The target is the bacterial enamine deaminase RidA.

Target sequence: MANERQVARFGPFKDFIANAVRDGDTIYVSGQVGTDSEGNLAGEGDLAAQTRQAYANVAEVLGHFGATMDNVVDETWYVTDIGATMGNVGELFGIRAEAYGKNPEVAQTMIQVSGLVMPELLIEIKCVARISEAA

Starting binder sequence: QTVAAVLRDLSNLMQSLLDDGDGDIVSGMMAIFRIMQEYRAKVESNGFDKDERKELRKGFMARLIRFVEEYRAKRDADDDDDDSRRRRRRRR

Predicted starting complex, target first:
């Protein structure tokens, strides 16, 4: 069964966007935002709440492959206001460390974008993970 | 506009897109994009307070999820009626 990619599809938008794709030992997680599984926003204007929810969503998606946040090797933060983000970076990096359960050992990019899919979204987190020997 | 009026406009747009759609994936993605653009425009052009924005967002998301579910049902029904002249569905 060489070269068959594994696709995780769940939730209301599963027909349109995969939640993640595993190709070999690499899991490409679709960008996660601060809405829960019912589409409820985790706090309007609350970047910390949205960051916490986005990481919870990443962990849930990884769980579909038996992976955890320990498997993440690369993350990108897409934020709508980098000034506000850096102004609260202590709290936000605390939330990040809680999500990983440690000071994370991952590559990271943080960049401001002009907008996300809904106007109230403040952050989107894109992750790439690796599974080796345990998969 | 009021929250109720905005939600009514969004529901009418969603129903129109369901009525005009043929159930294929590309049309569904285009419909979702158009719905999201209209939502953004309504949020940005109305001076809703915090409670009103919360109400609008909850109402919008519930309606969007129902739209997606109804679109899926339409696509599944079209596939069940499928013959050699109809498109095949592809998963991703």
């Amino acid at each position: 069964m060489a070269n068959e990619r594994q696709v995780a599809r769940f939730g209301p938008f599963k027909d349109f966007i995969a939640n993640a794709v595993r190709d070999g030992d690499t899991i490409y997680v679709s960008g996660q935002v601060g809405t829960d599984s019912e589409g409820n926003l985790a706090g309007e204007g609350d970047l910390a709440a949205q960051t916490r929810q986005a990481y919870a969503n990443v962990a849930e998606v990884l769980g579909h492959f038996g992976a955890t946040m320990d498997n993440v090797v690369d993350e990108t933060w897409y934020v709508t206001d980098i000034g506000a983000t850096m102004g609260n970076v202590g709290e936000l990096f605390g939330i990040r460390a809680e999500a990983y359960g440690k000071n994370p050992e991952v590559a990271q990019t943080m960049i401001q974008v002009s907008g996300l899919v809904m106007p109230e979204l403040l952050i989107e987190i894109k992750c790439v993970a690796r599974i080796s020997e345990a998969a | 506009q009021t929250v109720a009026a905005v939600l009514r406009d969004l529901s009418n747009l969603m129903q129109s897109l369901l009525d005009d759609g043929d159930g294929d994936i590309v049309s569904g993605m285009m419909a979702i994009f158009r719905i999201m653009q209209e939502y953004r425009a309504k949020v940005e052009s109305n001076g809703f307070d915090k409670d009103e924005r919360k109400e609008l967002r909850k109402g919008f998301m519930a309606r969007l999820i129902r739209f997606v579910e109804e679109y899926r049902a339409k696509r599944d029904a079209d596939d069940d009626d499928d013959d050699s002249r109809r498109r095949r569905r592809r998963r991703r």

All structures and outcomes described here are computational predictions, assessed at the binding interface rather than measured.

The first mutant is p.Ile32Glu/p.Arg53Asp/p.Arg72His. In the starting binder, Ile32 rests against target Phe16, Arg53 pairs with target Glu44, and Arg72 engages target Asp15 and the Pro12 backbone. With these mutations applied, predicted binding is greatly reduced. No reliable complex emerges, plausibly because one new carboxylate faces an aromatic ring and the other a like charge. The starting design remains the current lead.

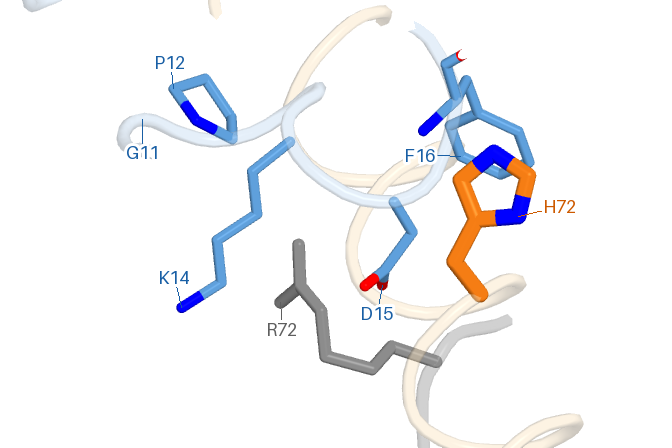
Mutation p.Arg72His, overlaid on the earlier pose near target Pro12 and Asp15, with the old side chain gray, the new orange and target residues blue. In every panel, a dashed line is a polar contact in that particular model; only those that persist from model to model count as bonds in the text.

Mutant p.Arg75Met/p.Arg92Gln replaces Arg75, salt-bridged to target Asp15, and Arg92, which has no stable contact. There is reason to expect neither stronger nor weaker binding, and the lead stands. Met75 meets target Phe16, perhaps offsetting the loss of the bridge and of binder Arg72's hydrogen bond.

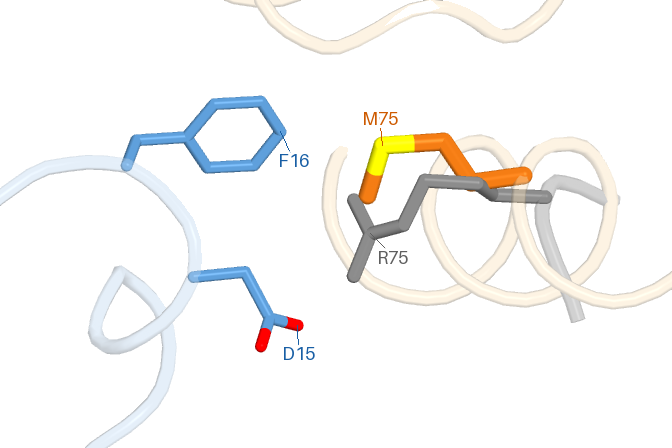
Mutation p.Arg75Met beside target Asp15 and Phe16.

In p.Gln37Ala/p.Leu64Phe/p.Arg72Ser, the original Gln37 lacks a lasting contact, Leu64 touches target Phe13, and Arg72 engages target Pro12 and Asp15. The current lead is predicted to be outperformed, and this mutant replaces it. Phe64 lies against target Phe13, Ser72 hydrogen-bonds to target Asp15, and binder Tyr71 reaches target Phe16, although binder Met36 and Arg53 lose some packing. Better aromatic packing may contribute, but no mutation is isolated.

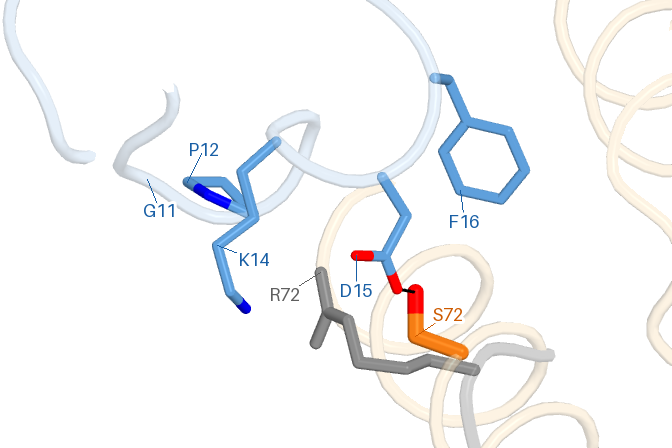
Mutation p.Arg72Ser near target Pro12, Asp15 and Phe16.

Mutant p.Met29Leu/p.Tyr39Phe/p.Glu69Arg alters Met29, against target Phe16; Tyr39, spanning target Met118 to Glu120; and Glu69, grazing target Pro12. With these changes, modelled binding falls sharply. Leu29 and Arg69 keep similar contacts, while Phe39 retains target Met118 and Pro119 but loses Glu120. The missing hydroxyl, and with it the hydrogen bond to that glutamate, is the likeliest cause.

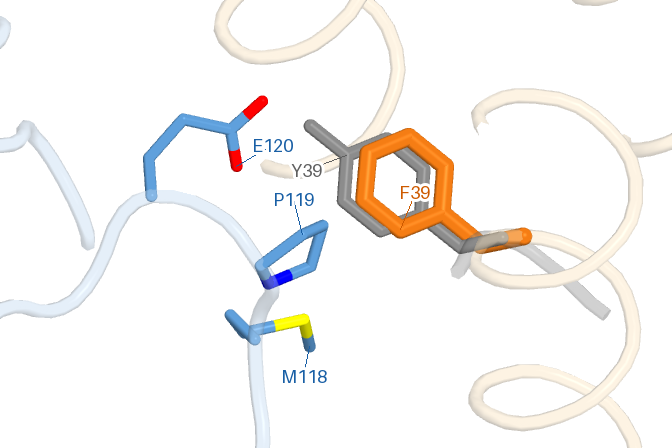
Mutation p.Tyr39Phe beside target Met118, Pro119 and Glu120.

Mutant p.Ile32Leu/p.Tyr39Gln/p.Met61Phe changes the same tyrosine, together with Ile32, against target Phe16, and Met61, against target Gly39 and Met118. Much weaker binding is expected, and the binder cannot be placed with confidence. Glutamine may lack the necessary packing surface, or the rigid Phe61 may fit poorly where methionine can bend.

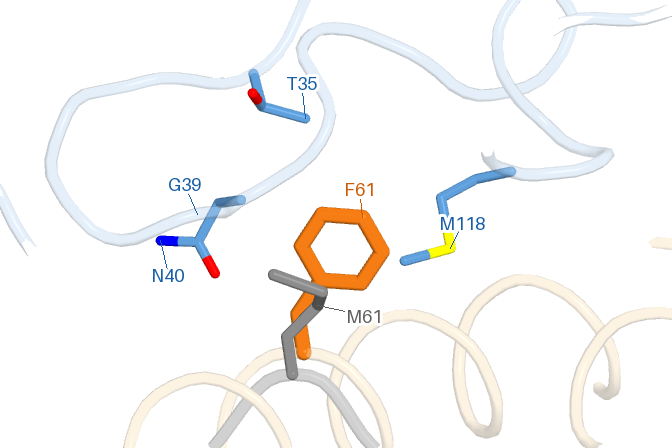
Mutation p.Met61Phe near target Gly39 and Met118.

In p.Ile25Val/p.Met36Leu/p.Ser45Thr, all on the binder's second helix, Ile25 initially contacts target Asp15, Met36 contacts target Val117, and Ser45 has no steady partner. The current lead is predicted to be matched, and is kept. Val25 and Leu36 only skim the target, suggesting that close packing at these positions is dispensable.

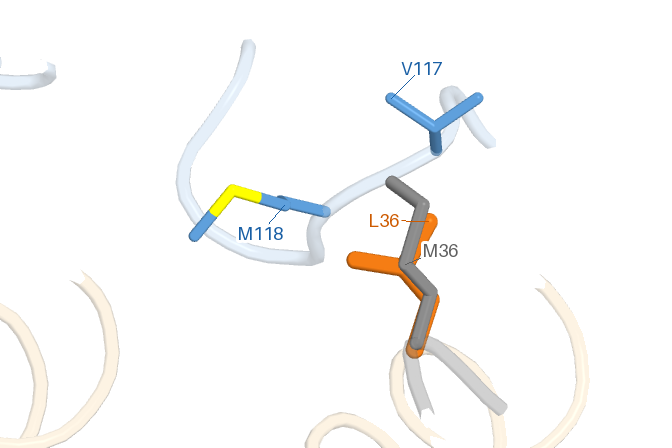
Mutation p.Met36Leu beside target Val117 and Met118.

On the third helix, p.Ile65Phe/p.Val68Ala replaces Ile65, against target Pro12, and Val68, against target Phe13 and Phe16. With both applied, predicted binding is maintained, and neither is adopted. Phe65 spreads over target Pro12, Phe13, Glu38 and Gly39, while Ala68 trades target Phe16 for Pro12. Binder Ile32 and Glu69 also gain packing, so the contacts do not explain the lack of benefit.

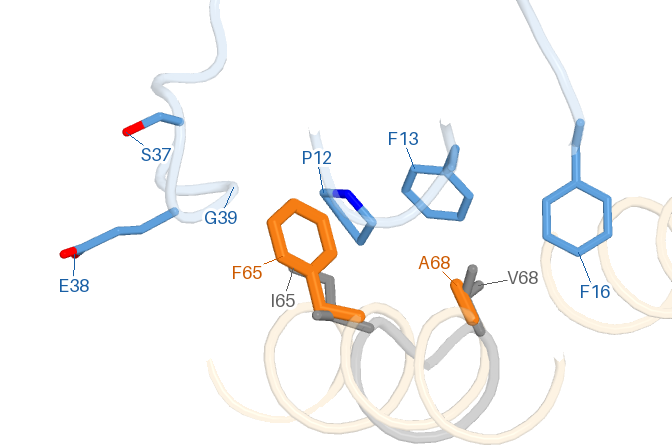
Mutations p.Ile65Phe/p.Val68Ala near target Pro12, Phe13, Phe16 and Glu38.

Mutant p.Val68Tyr/p.Arg75Lys changes Val68, beside both target phenylalanines, and Arg75, now only brushing target Asp15. There is reason to expect far weaker binding. No dependable binding mode is found, possibly because tyrosine is too large for the space that valine occupies.

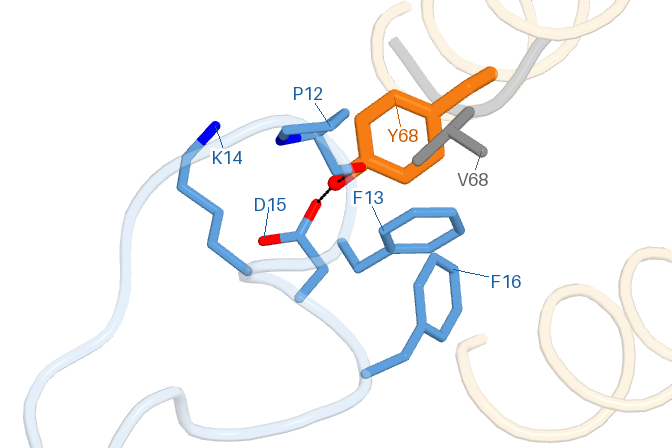
Mutation p.Val68Tyr near target Pro12, Phe13 and Phe16.

In p.Arg53Gln/p.Arg57Lys, the outgoing Arg53 grazes target Glu44, Pro119 and Glu120, while Arg57 lies along target Leu41 and Glu120 and salt-bridges Glu44. The current lead is predicted to remain the better binder. Gln53 hydrogen-bonds to target Glu120 and Lys57 keeps the arginine's partners, but binder Met61 loses target Met118. That loss, or less positive charge beside the glutamates, may be responsible.

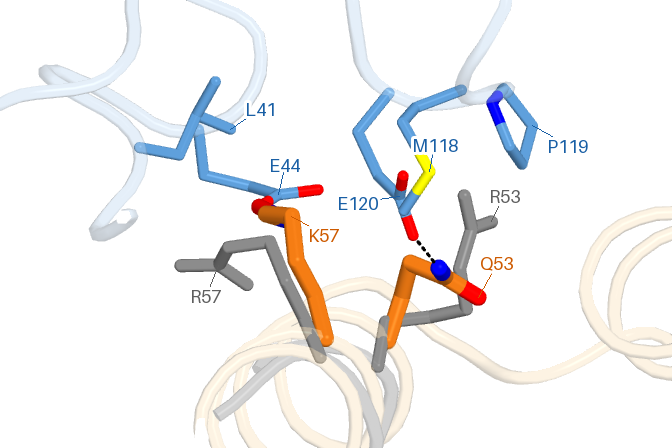
Mutations p.Arg53Gln/p.Arg57Lys near target Leu41, Glu44 and Glu120.

Mutant p.Ile32Val/p.Met61Leu shortens Ile32, against target Phe16, and Met61, against target Gly39 and Met118. With this pair, computed binding is reduced. Val32 keeps its partner, but Leu61 no longer reaches target Met118, and binder Tyr71 loses target Phe16. Thinner hydrophobic packing is a plausible explanation.

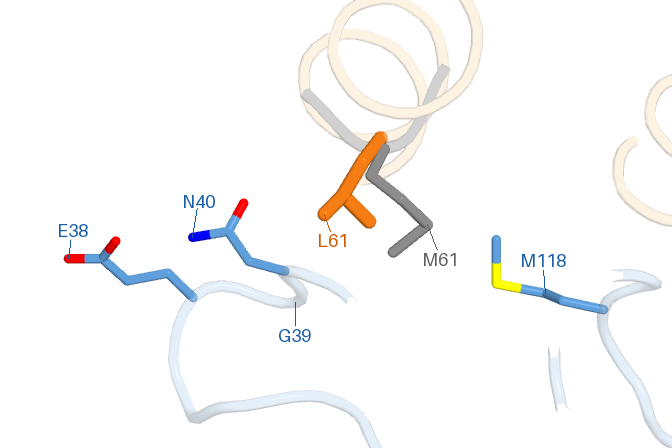
Mutation p.Met61Leu near target Gly39 and Met118.

Mutant p.Met29Val/p.Tyr39Lys replaces Met29, adjoining target Phe16, and Tyr39, which covers target Met118 and Pro119 and hydrogen-bonds to Glu120. Binding is expected to be much weaker, and the bound geometry is uncertain. Lysine could complement a glutamate in charge, but probably cannot reproduce the ring's packing; the shorter Val29 may add to the loss.

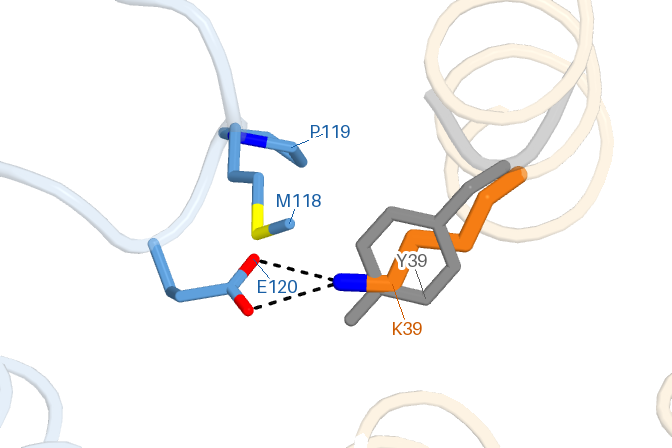
Mutation p.Tyr39Lys beside target Met118, Pro119 and Glu120.

In p.Met36Leu/p.Val68Ala, the original Met36 contacts target Val117, and Val68 contacts target Phe13 and Phe16. The mutant is predicted to outperform the current lead and takes its place. Leu36 lightly touches target Val117 and Met118, Ala68 keeps target Phe13, and binder Glu69 settles against target Pro12. Shorter side chains may let the helices seat better. However, each mutation appeared earlier in a mutant with no net gain, so the benefit seems to depend on the combination.

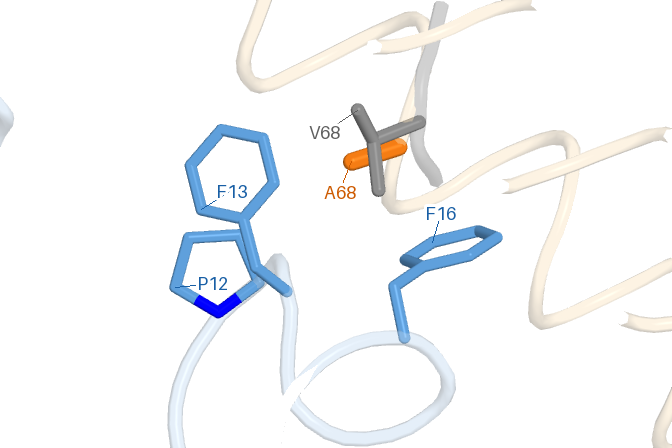
Mutation p.Val68Ala beside target Pro12, Phe13 and Phe16.

Mutant p.Tyr39Thr/p.Phe64Tyr alters Tyr39, along target Met118 to Glu120, and Phe64, against target Phe13. With these applied, predicted binding drops steeply, and no trustworthy complex results. Threonine is probably too short to replace tyrosine, and the Tyr64 hydroxyl may be unwelcome in a nonpolar contact.

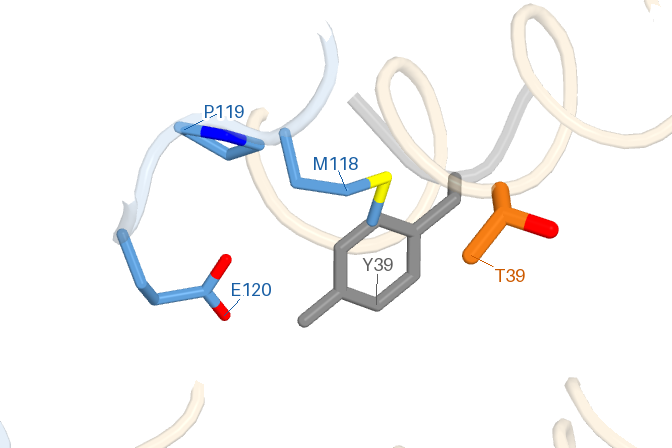
Mutation p.Tyr39Thr beside target Met118, Pro119 and Glu120.

Mutant p.Ile25Val/p.Lys58Glu/p.Ile65Phe changes Ile25, against target Asp15 and Phe16; Lys58, without a stable partner; and Ile65, now against target Pro12, Phe13 and Glu38. Neither stronger nor weaker binding is expected, so the lead is retained. Phe65 adds target Gly39 and binder Arg75 bridges to target Asp15, gains perhaps balanced by looser contact at Val25.

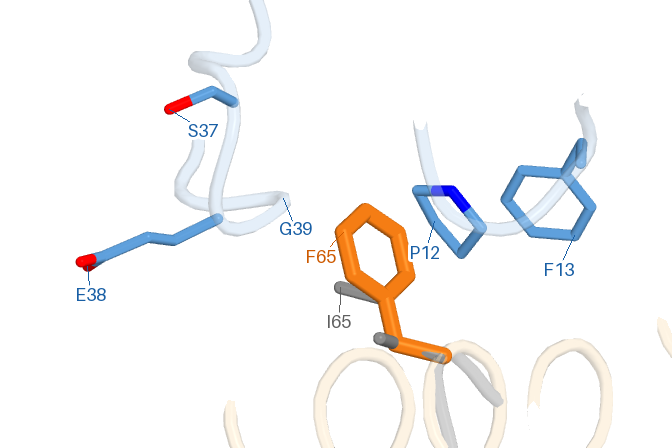
Mutation p.Ile65Phe near target Pro12, Phe13, Glu38 and Gly39.

In p.Glu52Gln/p.Arg75Met/p.Asp80Leu, the outgoing Arg75 brushes target Asp15, and the two acidic residues make no persistent contact. The current lead is predicted to be equalled, and stays. Gln52 and Leu80 remain unengaged, while Met75 again finds target Phe16, a contact that may be too peripheral to matter.

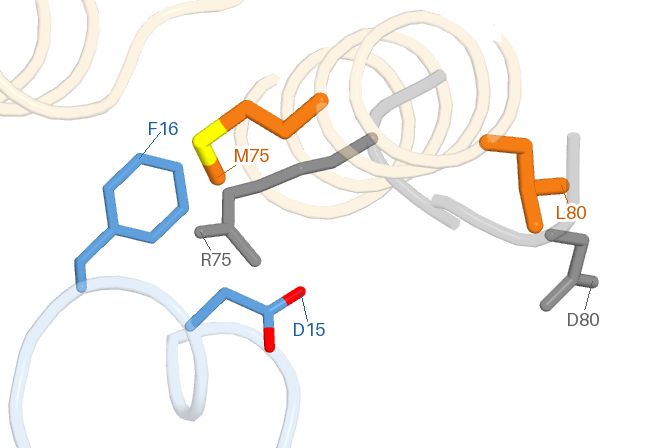
Mutations p.Arg75Met/p.Asp80Leu with target Asp15 and Phe16.

Mutant p.Phe64Leu/p.Ile65Phe/p.Arg75Met replaces Phe64, against target Phe13; Ile65, against target Pro12, Phe13 and Glu38; and Arg75, grazing target Asp15. With all three applied, modelled binding is maintained, and the lead is unchanged. Leu64 keeps its partner, Phe65 adds target Gly39, and Met75 covers target Asp15 and Phe16. The salt bridge to target Glu120 passes from binder Arg53 to Arg57. An aromatic ring at position 64 thus appears unnecessary in this combination.

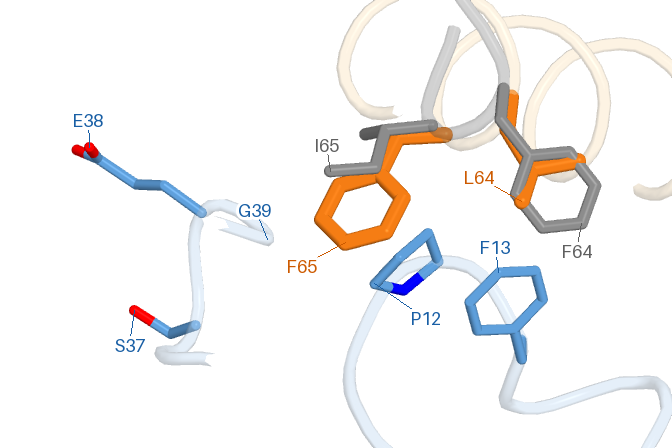
Mutations p.Phe64Leu/p.Ile65Phe near target Pro12, Phe13 and Glu38.

The best design overall carries p.Met36Leu/p.Gln37Ala/p.Leu64Phe/p.Val68Ala/p.Arg72Ser. It is predicted to bind far better than the starting design, with a confidently modelled interface.

Final binder sequence: QTVAAVLRDLSNLMQSLLDDGDGDIVSGMMAIFRILAEYRAKVESNGFDKDERKELRKGFMARFIRFAEEYSAKRDADDDDDDSRRRRRRRR

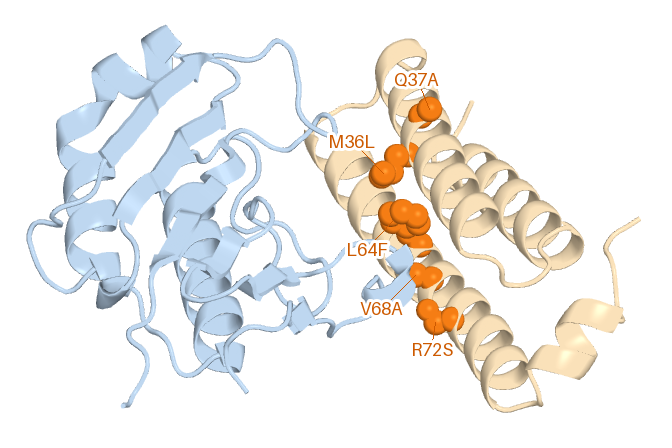
The final complex, with the target pale blue, the binder pale orange and side chains that differ from the start as orange spheres.

The predictions favor a binder that covers two hydrophobic patches on RidA and offers polar partners to the acidic residues beside them. At target Met118 and Pro119, they favor binder Tyr39, whose ring packs while its hydroxyl reaches target Glu120. Every mutant replacing it fares far worse, although none changes it alone. Binder Arg40, Val43, Phe60 and a long, flexible Met61 complete this patch, with Arg53 and Arg57 supplying positive charge nearby.

Around target Pro12, Phe13 and Phe16, the predictions favor hydrophobic binder residues at 25, 29, 32, 64 and 65, together with Tyr71, a small side chain at 68, and Ser72 as a hydrogen-bond partner for target Asp15. Extra contacts from binder Phe65 or Met75 bring no evident gain. As far as combined mutations allow a judgment, the changes to avoid in the binder are acidic residues at 32 and 53, a bulky ring at 68, and replacement of Met61 or Tyr39.